Side-chain requirements for a minibinder against a Sphingomonadales ferredoxin

A protein surface built largely from leucine, isoleucine and alanine offers few side chains to pair by charge or hydrogen bonding, so a partner has to match its shape while accommodating the polar groups nearby. This mostly helical site on a ferredoxin from Sphingomonadales posed that problem for a 79-residue minibinder.

Target sequence: MKHCIDLCHDCHRVCLETLAHCLSLGGKHAEAGHINALLDCITTCSACVDLMTRNSPIHAQMCATCAEACRRCAESCEAMDDPQCRRCAEVCRACEASCREMGALAHHHA

Starting binder sequence: PNKIILRGFEKAIEHRFREIEYLLYTKENDKERIEELIKELEELIKQMKKRLPDDDYAKEFVERAEKRIAEIKEILKKN

Here is the predicted structure of the unmutated complex.
């Protein structure tokens, strides 16, 4: 659980940096689909950290949702030819994998 | 799509103001970092004006942000 919390913290921070980077560049980087993917990742990673930190009984369900948000954000970032977006995609892929594993616990123990 | 873009700018700008407030409040006095953040805020505001020129809510948000930047700059001059 601590490892997943750390990855969600890092993903949240990097997605916020990437959001500002993309909005400053404009054009393709600031298209609504891309910005929404970043916002979804920011929101779900923040929620995951909060729920996991206090061991909320619904944290695994949130992690499953966060994994999907991270997957979509990584795909969107991978489409950009840009070093910041490339780093964001890498962090999102790591977070996706960890959150997917954590989210699988929800289905196992339901 | 204008609601998504508006929210994106709000999030990016709010995050930077929170970092500036942290640096000012904790007396770390990292003037160089605060000035860097102000520069980033000014670029975000420029892009927000360009992307949402006719959105009344965005106009009001920009006015408040510009006023807050001016206040921060005055604080930095006094220190």

All structures were computed, and the effect of each substitution was inferred from the modelled interface, with nothing measured.

In the starting model, the binder's first helix lay against target Leu16, Leu19, Ala20, Leu23, Ala32, Ile35, Asn36 and Leu39. Its second helix reached target Ala20, Ser24 and the backbone of Ala30. Each round altered the best design so far and was judged against it.

Round 1 changed the binder by Arg7Lys, with no net effect on predicted binding. Either side chain reached from the first helix to target Leu39, plausibly through its hydrocarbon stem, and binder Lys11 gained contact with target Leu16. The substitution was not kept.

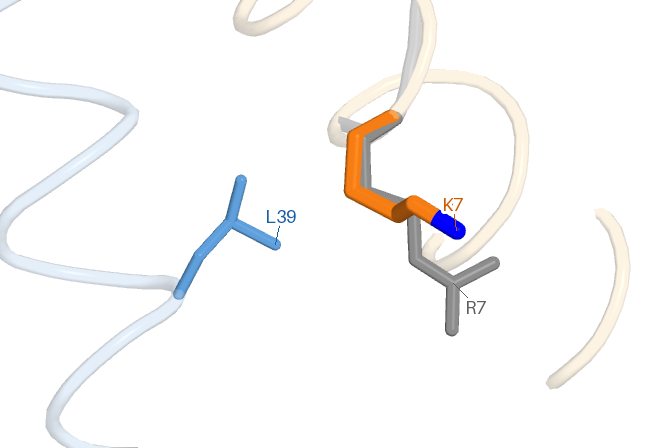
Arg7Lys beside target Leu39, with the old side chain in gray, the new one in orange and the target in blue. Dashes in these pictures mark polar contacts in a single prediction; the text counts only contacts that most of the models share.

Round 2, Ile4Pro + Gly8Ile, pointed to a large loss of predicted affinity. On the first helix, Ile4 had rested against target Ala32, Ile35 and Asn36, while Gly8 grazed target Leu19, Leu23, Ile35 and Leu39. The variant could not be placed reliably and was discarded. Proline may have disturbed the helix, or isoleucine may have needed more room than glycine left.

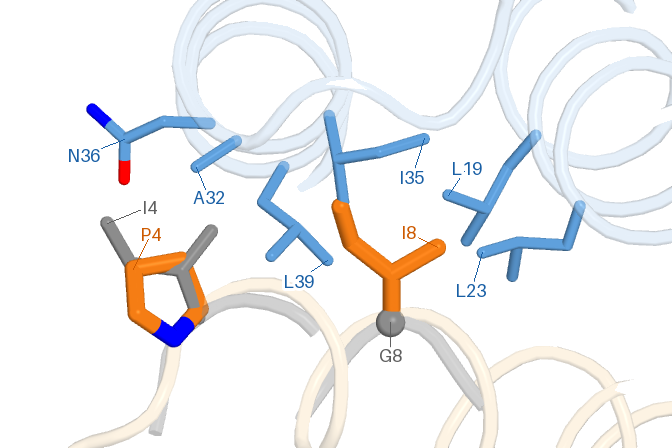
Ile4Pro + Gly8Ile laid onto the earlier pose, with target Leu19, Leu23, Ala32, Ile35, Asn36 and Leu39.

In round 3, Ile72Ala was computed to be about equivalent to the best design so far. Neither residue at this third-helix position made lasting contact with the target, and isoleucine stayed.

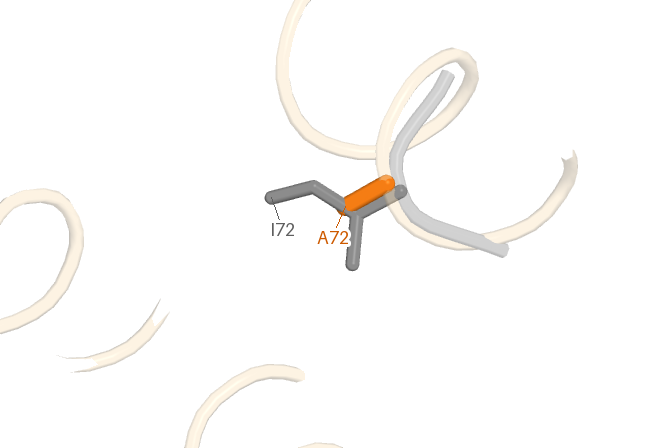
Ile72Ala, with no target residue close enough to draw.

Round 4 combined Ile4Leu + Lys11Val, which appeared to disfavor binding in the model. Binder Leu4 still met target Ala32 and Asn36 but lost Ile35, whereas Val11, further along the first helix, kept lysine's contacts with target Leu19 and Leu39. This suggested that isoleucine's branching fitted better at position 4, although valine's weaker helix preference could also have mattered. Both were dropped.

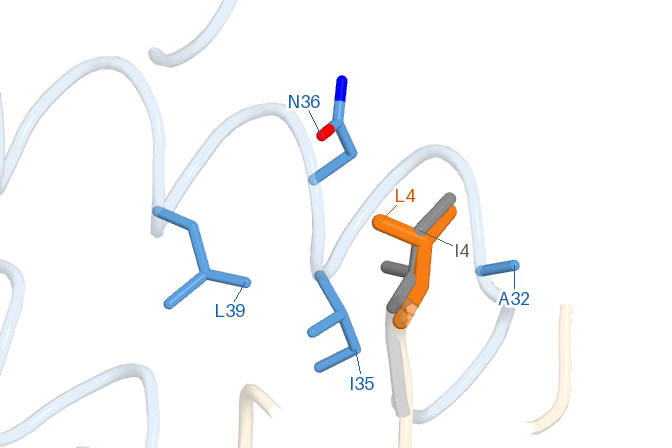
Ile4Leu with target Ala32, Ile35, Asn36 and Leu39.

Carrying Phe9Met + Ala12Val in round 5, the modelled complex appeared far less stable. Both first-helix positions kept their partners, target Leu23 for position 9 and target Leu19 and Ala20 for position 12. However, binder Ile5, Leu44 and Gln47 lost their packing against target Ala32, Ala20 and Ser24 respectively, while binder Arg51 gained a hydrogen bond to the backbone of target Leu23. Such scattered changes suggested that the binder had shifted, through loss of the ring, valine's extra bulk or both. The pair was rejected.

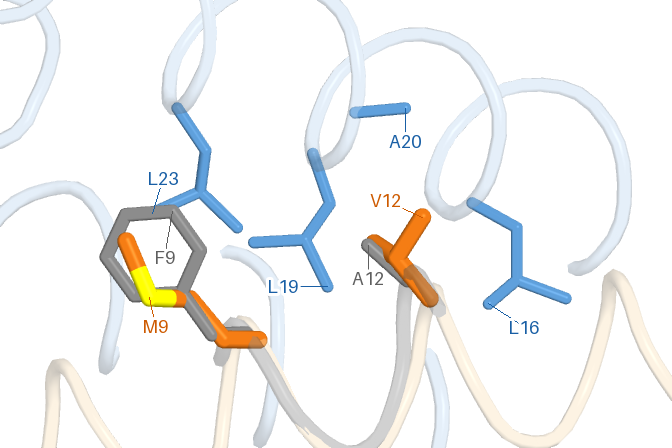
Phe9Met + Ala12Val with target Leu16, Leu19, Ala20 and Leu23.

After Arg16Phe in round 6, predicted affinity improved. The first-helix arginine had only brushed target Leu16 and Ala20, whereas phenylalanine settled against that alanine. On the second helix, Glu43 gained contact with target Ser24, and binder Leu44 with target Leu23. A nonpolar ring probably suited alanine's methyl group better than a long, charged side chain did. This became the best design so far.

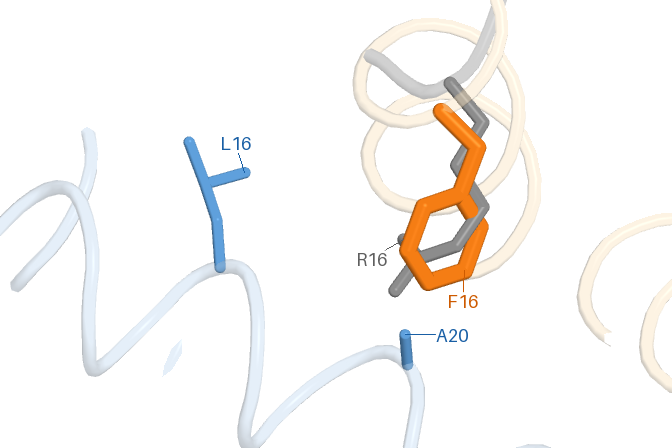
Arg16Phe with target Leu16 and Ala20.

Round 7 introduced Ile4Ala + Arg7Tyr, and predicted binding was impaired. Binder Tyr7 lay against target Leu39 as arginine had, but binder Ala4 scarcely reached the patch that isoleucine had covered. Lost packing at position 4 was the likelier cause, though the pairing left that unproven. Neither was retained.

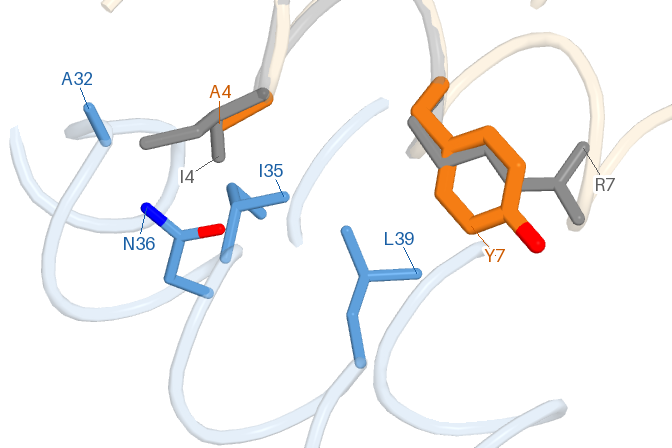
Ile4Ala + Arg7Tyr with target Ala32, Ile35, Asn36 and Leu39.

Round 8, Phe9Asn, signalled a large drop in predicted affinity. Asparagine still touched target Leu23, but binder Ile5 and Gln47 came away from target Ala32 and Ser24, and binder Arg51 lost its hydrogen bond to the backbone of target Ala30. A small polar amide apparently could not replace the ring in seating both helices. Phenylalanine stayed.

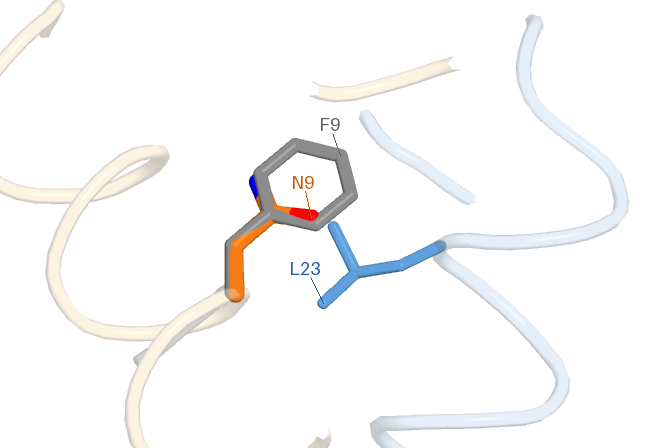
Phe9Asn with target Leu23.

In round 9, Glu40Gln came out about level in predicted binding. The second-helix glutamate had only skimmed target Ser24 and glutamine made no lasting contact, so this charge seemed to matter little. It was not adopted.

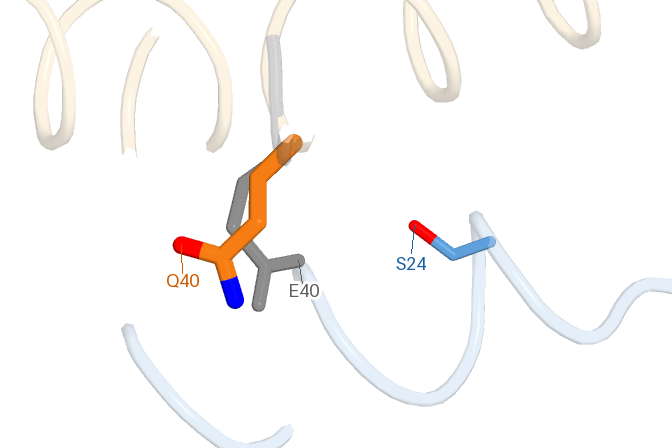
Glu40Gln with target Ser24.

Taken together in round 10, His15Phe + Ile34Val appeared to favor binding in the model. On the first helix, His15 had contacted only target Leu16, while phenylalanine spread across target Arg13, Leu16 and Glu17. Binder Glu19 also formed a salt bridge with target Arg13. The ring plausibly covered the leucine and the hydrocarbon portions of its charged neighbors. Position 34, on the second helix, had no stable target contact before or after, making Phe15 the likelier contributor, though it was not tested alone. Both were carried forward.

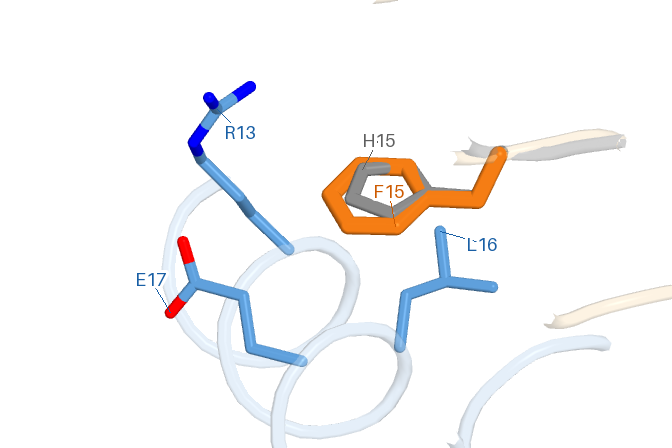
His15Phe with target Arg13, Leu16 and Glu17.

With Arg18Asp + Glu43Thr in round 11, the modelled complex appeared about as stable as the best design so far. The charge reversal fell at a first-helix position that did not engage the target. Binder Thr43 preserved the contact with target Ser24, and binder Gln47 added a hydrogen bond to that serine's backbone without evident benefit. The pair was set aside.

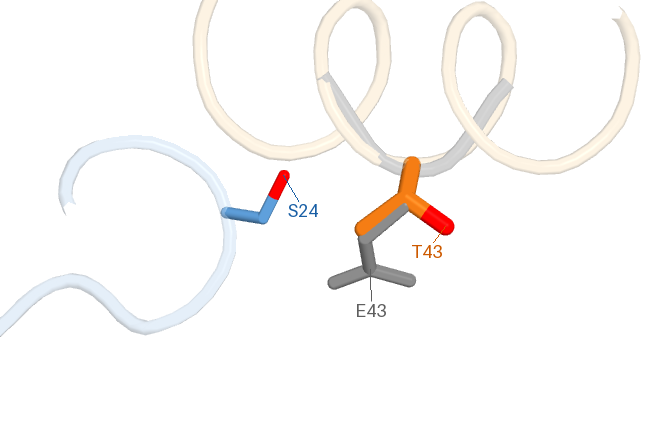
Glu43Thr with target Ser24.

After Arg7Tyr + Glu43Val in round 12, predicted affinity was essentially unchanged. The new side chains kept the contacts with target Leu39 and Ser24 respectively, and binder Gln47 again bonded to the serine's backbone. Neither was kept, but the tolerance of tyrosine here strengthened the case that Ile4Ala had caused the loss in round 7.

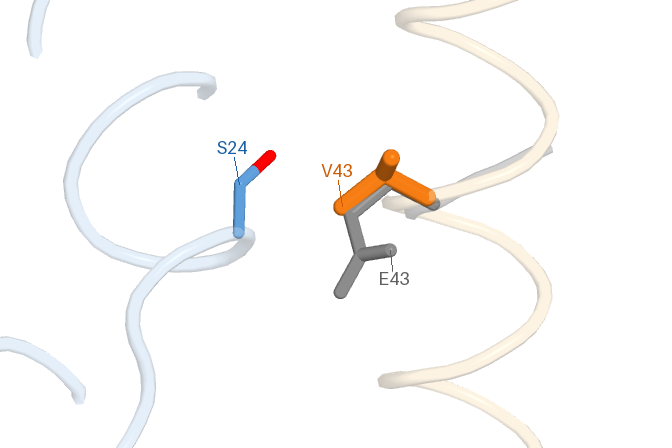
Glu43Val with target Ser24.

Round 13 altered the binder by Leu76Ala, with no net effect on expected binding. This third-helix position had no persistent target contact in either form, and leucine remained.

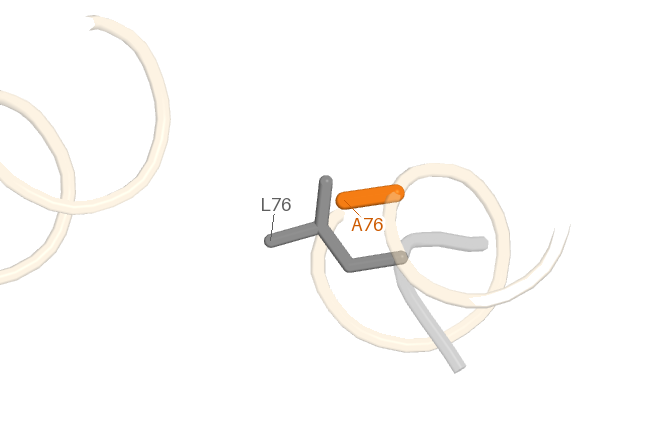
Leu76Ala, with no target residue close enough to draw.

Round 14, Pro1Thr, registered as roughly neutral for predicted affinity. In the binder's N-terminal loop, threonine rested on target Ala32, which proline had merely grazed. A contact at a possibly mobile chain end may have been worth little, and it was not adopted.

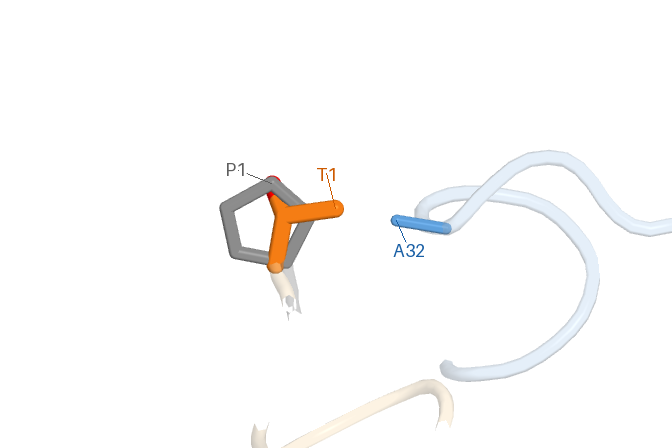
Pro1Thr with target Ala32.

In round 15, Phe9Ile + Glu40Asp was computed to bind far worse than the best design so far. Binder Ile9 still met target Leu23, but binder Ile5 lost target Ala32 and binder Leu44 lost target Ser24. Position 40 did not engage the target in either form. Alongside the methionine and asparagine variants, this suggested that position 9 needed phenylalanine's size and flat shape as well as its hydrophobicity. Both substitutions were dropped.

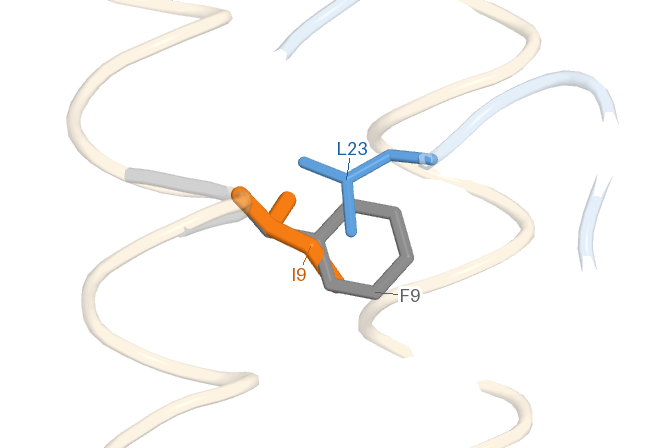
Phe9Ile with target Leu23.

As a pair in round 16, Phe16Asn + Gln47Asn appeared neutral for modelled binding. Binder Asn16 hardly reached target Ala20, though binder Glu40 now lay against it. On the second helix, Asn47 replaced packing against target Ser24 with hydrogen bonds to the backbone of target Leu23 and Ser24. These gains may have offset the lost ring, or part of the benefit in round 6 may have come simply from removing arginine. The pair was not kept.

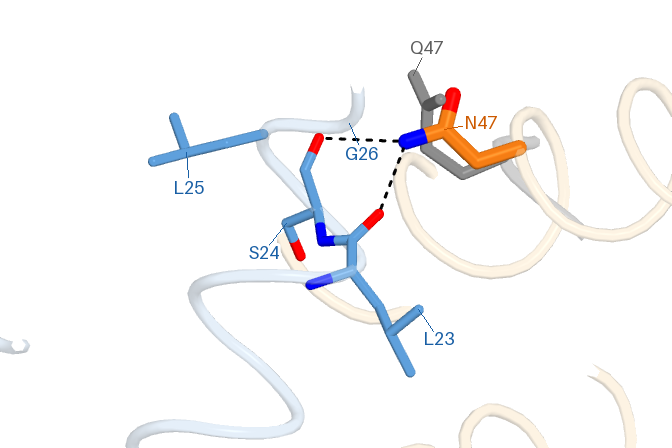
Gln47Asn with target Leu23, Ser24, Leu25 and Gly26.

The best design overall carried His15Phe + Arg16Phe + Ile34Val. It had a confidently modelled interface and was predicted to bind better than the starting design.

Final binder sequence: PNKIILRGFEKAIEFFFREIEYLLYTKENDKERVEELIKELEELIKQMKKRLPDDDYAKEFVERAEKRIAEIKEILKKN

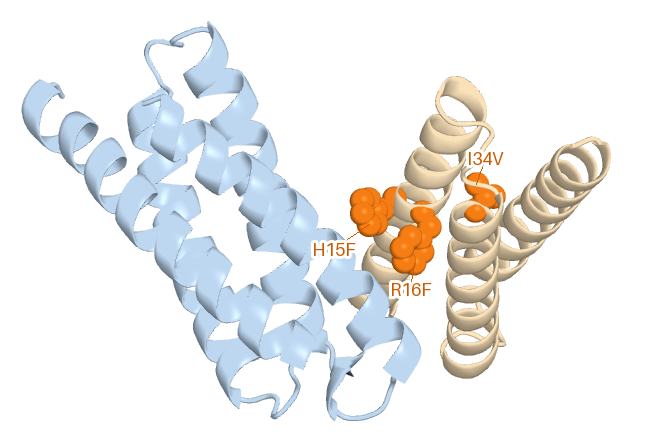
The final complex, with the target in pale blue, the binder in pale orange and the side chains from His15Phe + Arg16Phe + Ile34Val as orange spheres.

The predictions favored a closely fitted, largely nonpolar face on the binder's first helix: isoleucine at 4 and 5 against target Ala32 and Ile35, phenylalanine at 9 against target Leu23, and phenylalanine at 15 across target Arg13, Leu16 and Glu17, with binder Glu19 pairing with that arginine. At binder position 16 they preferred phenylalanine to arginine, although asparagine was tolerated alongside Asn47. The second helix supported this face through Leu44 against target Ala20, Leu23 and Ser24, and through polar side chains at 47 and 51 within reach of the target backbone. Binder positions 7 and 43 accepted varied chemistry. The predictions argued most strongly against replacing Phe9 and, on evidence from paired substitutions only, against reshaping Ile4 or enlarging Gly8 and Ala12.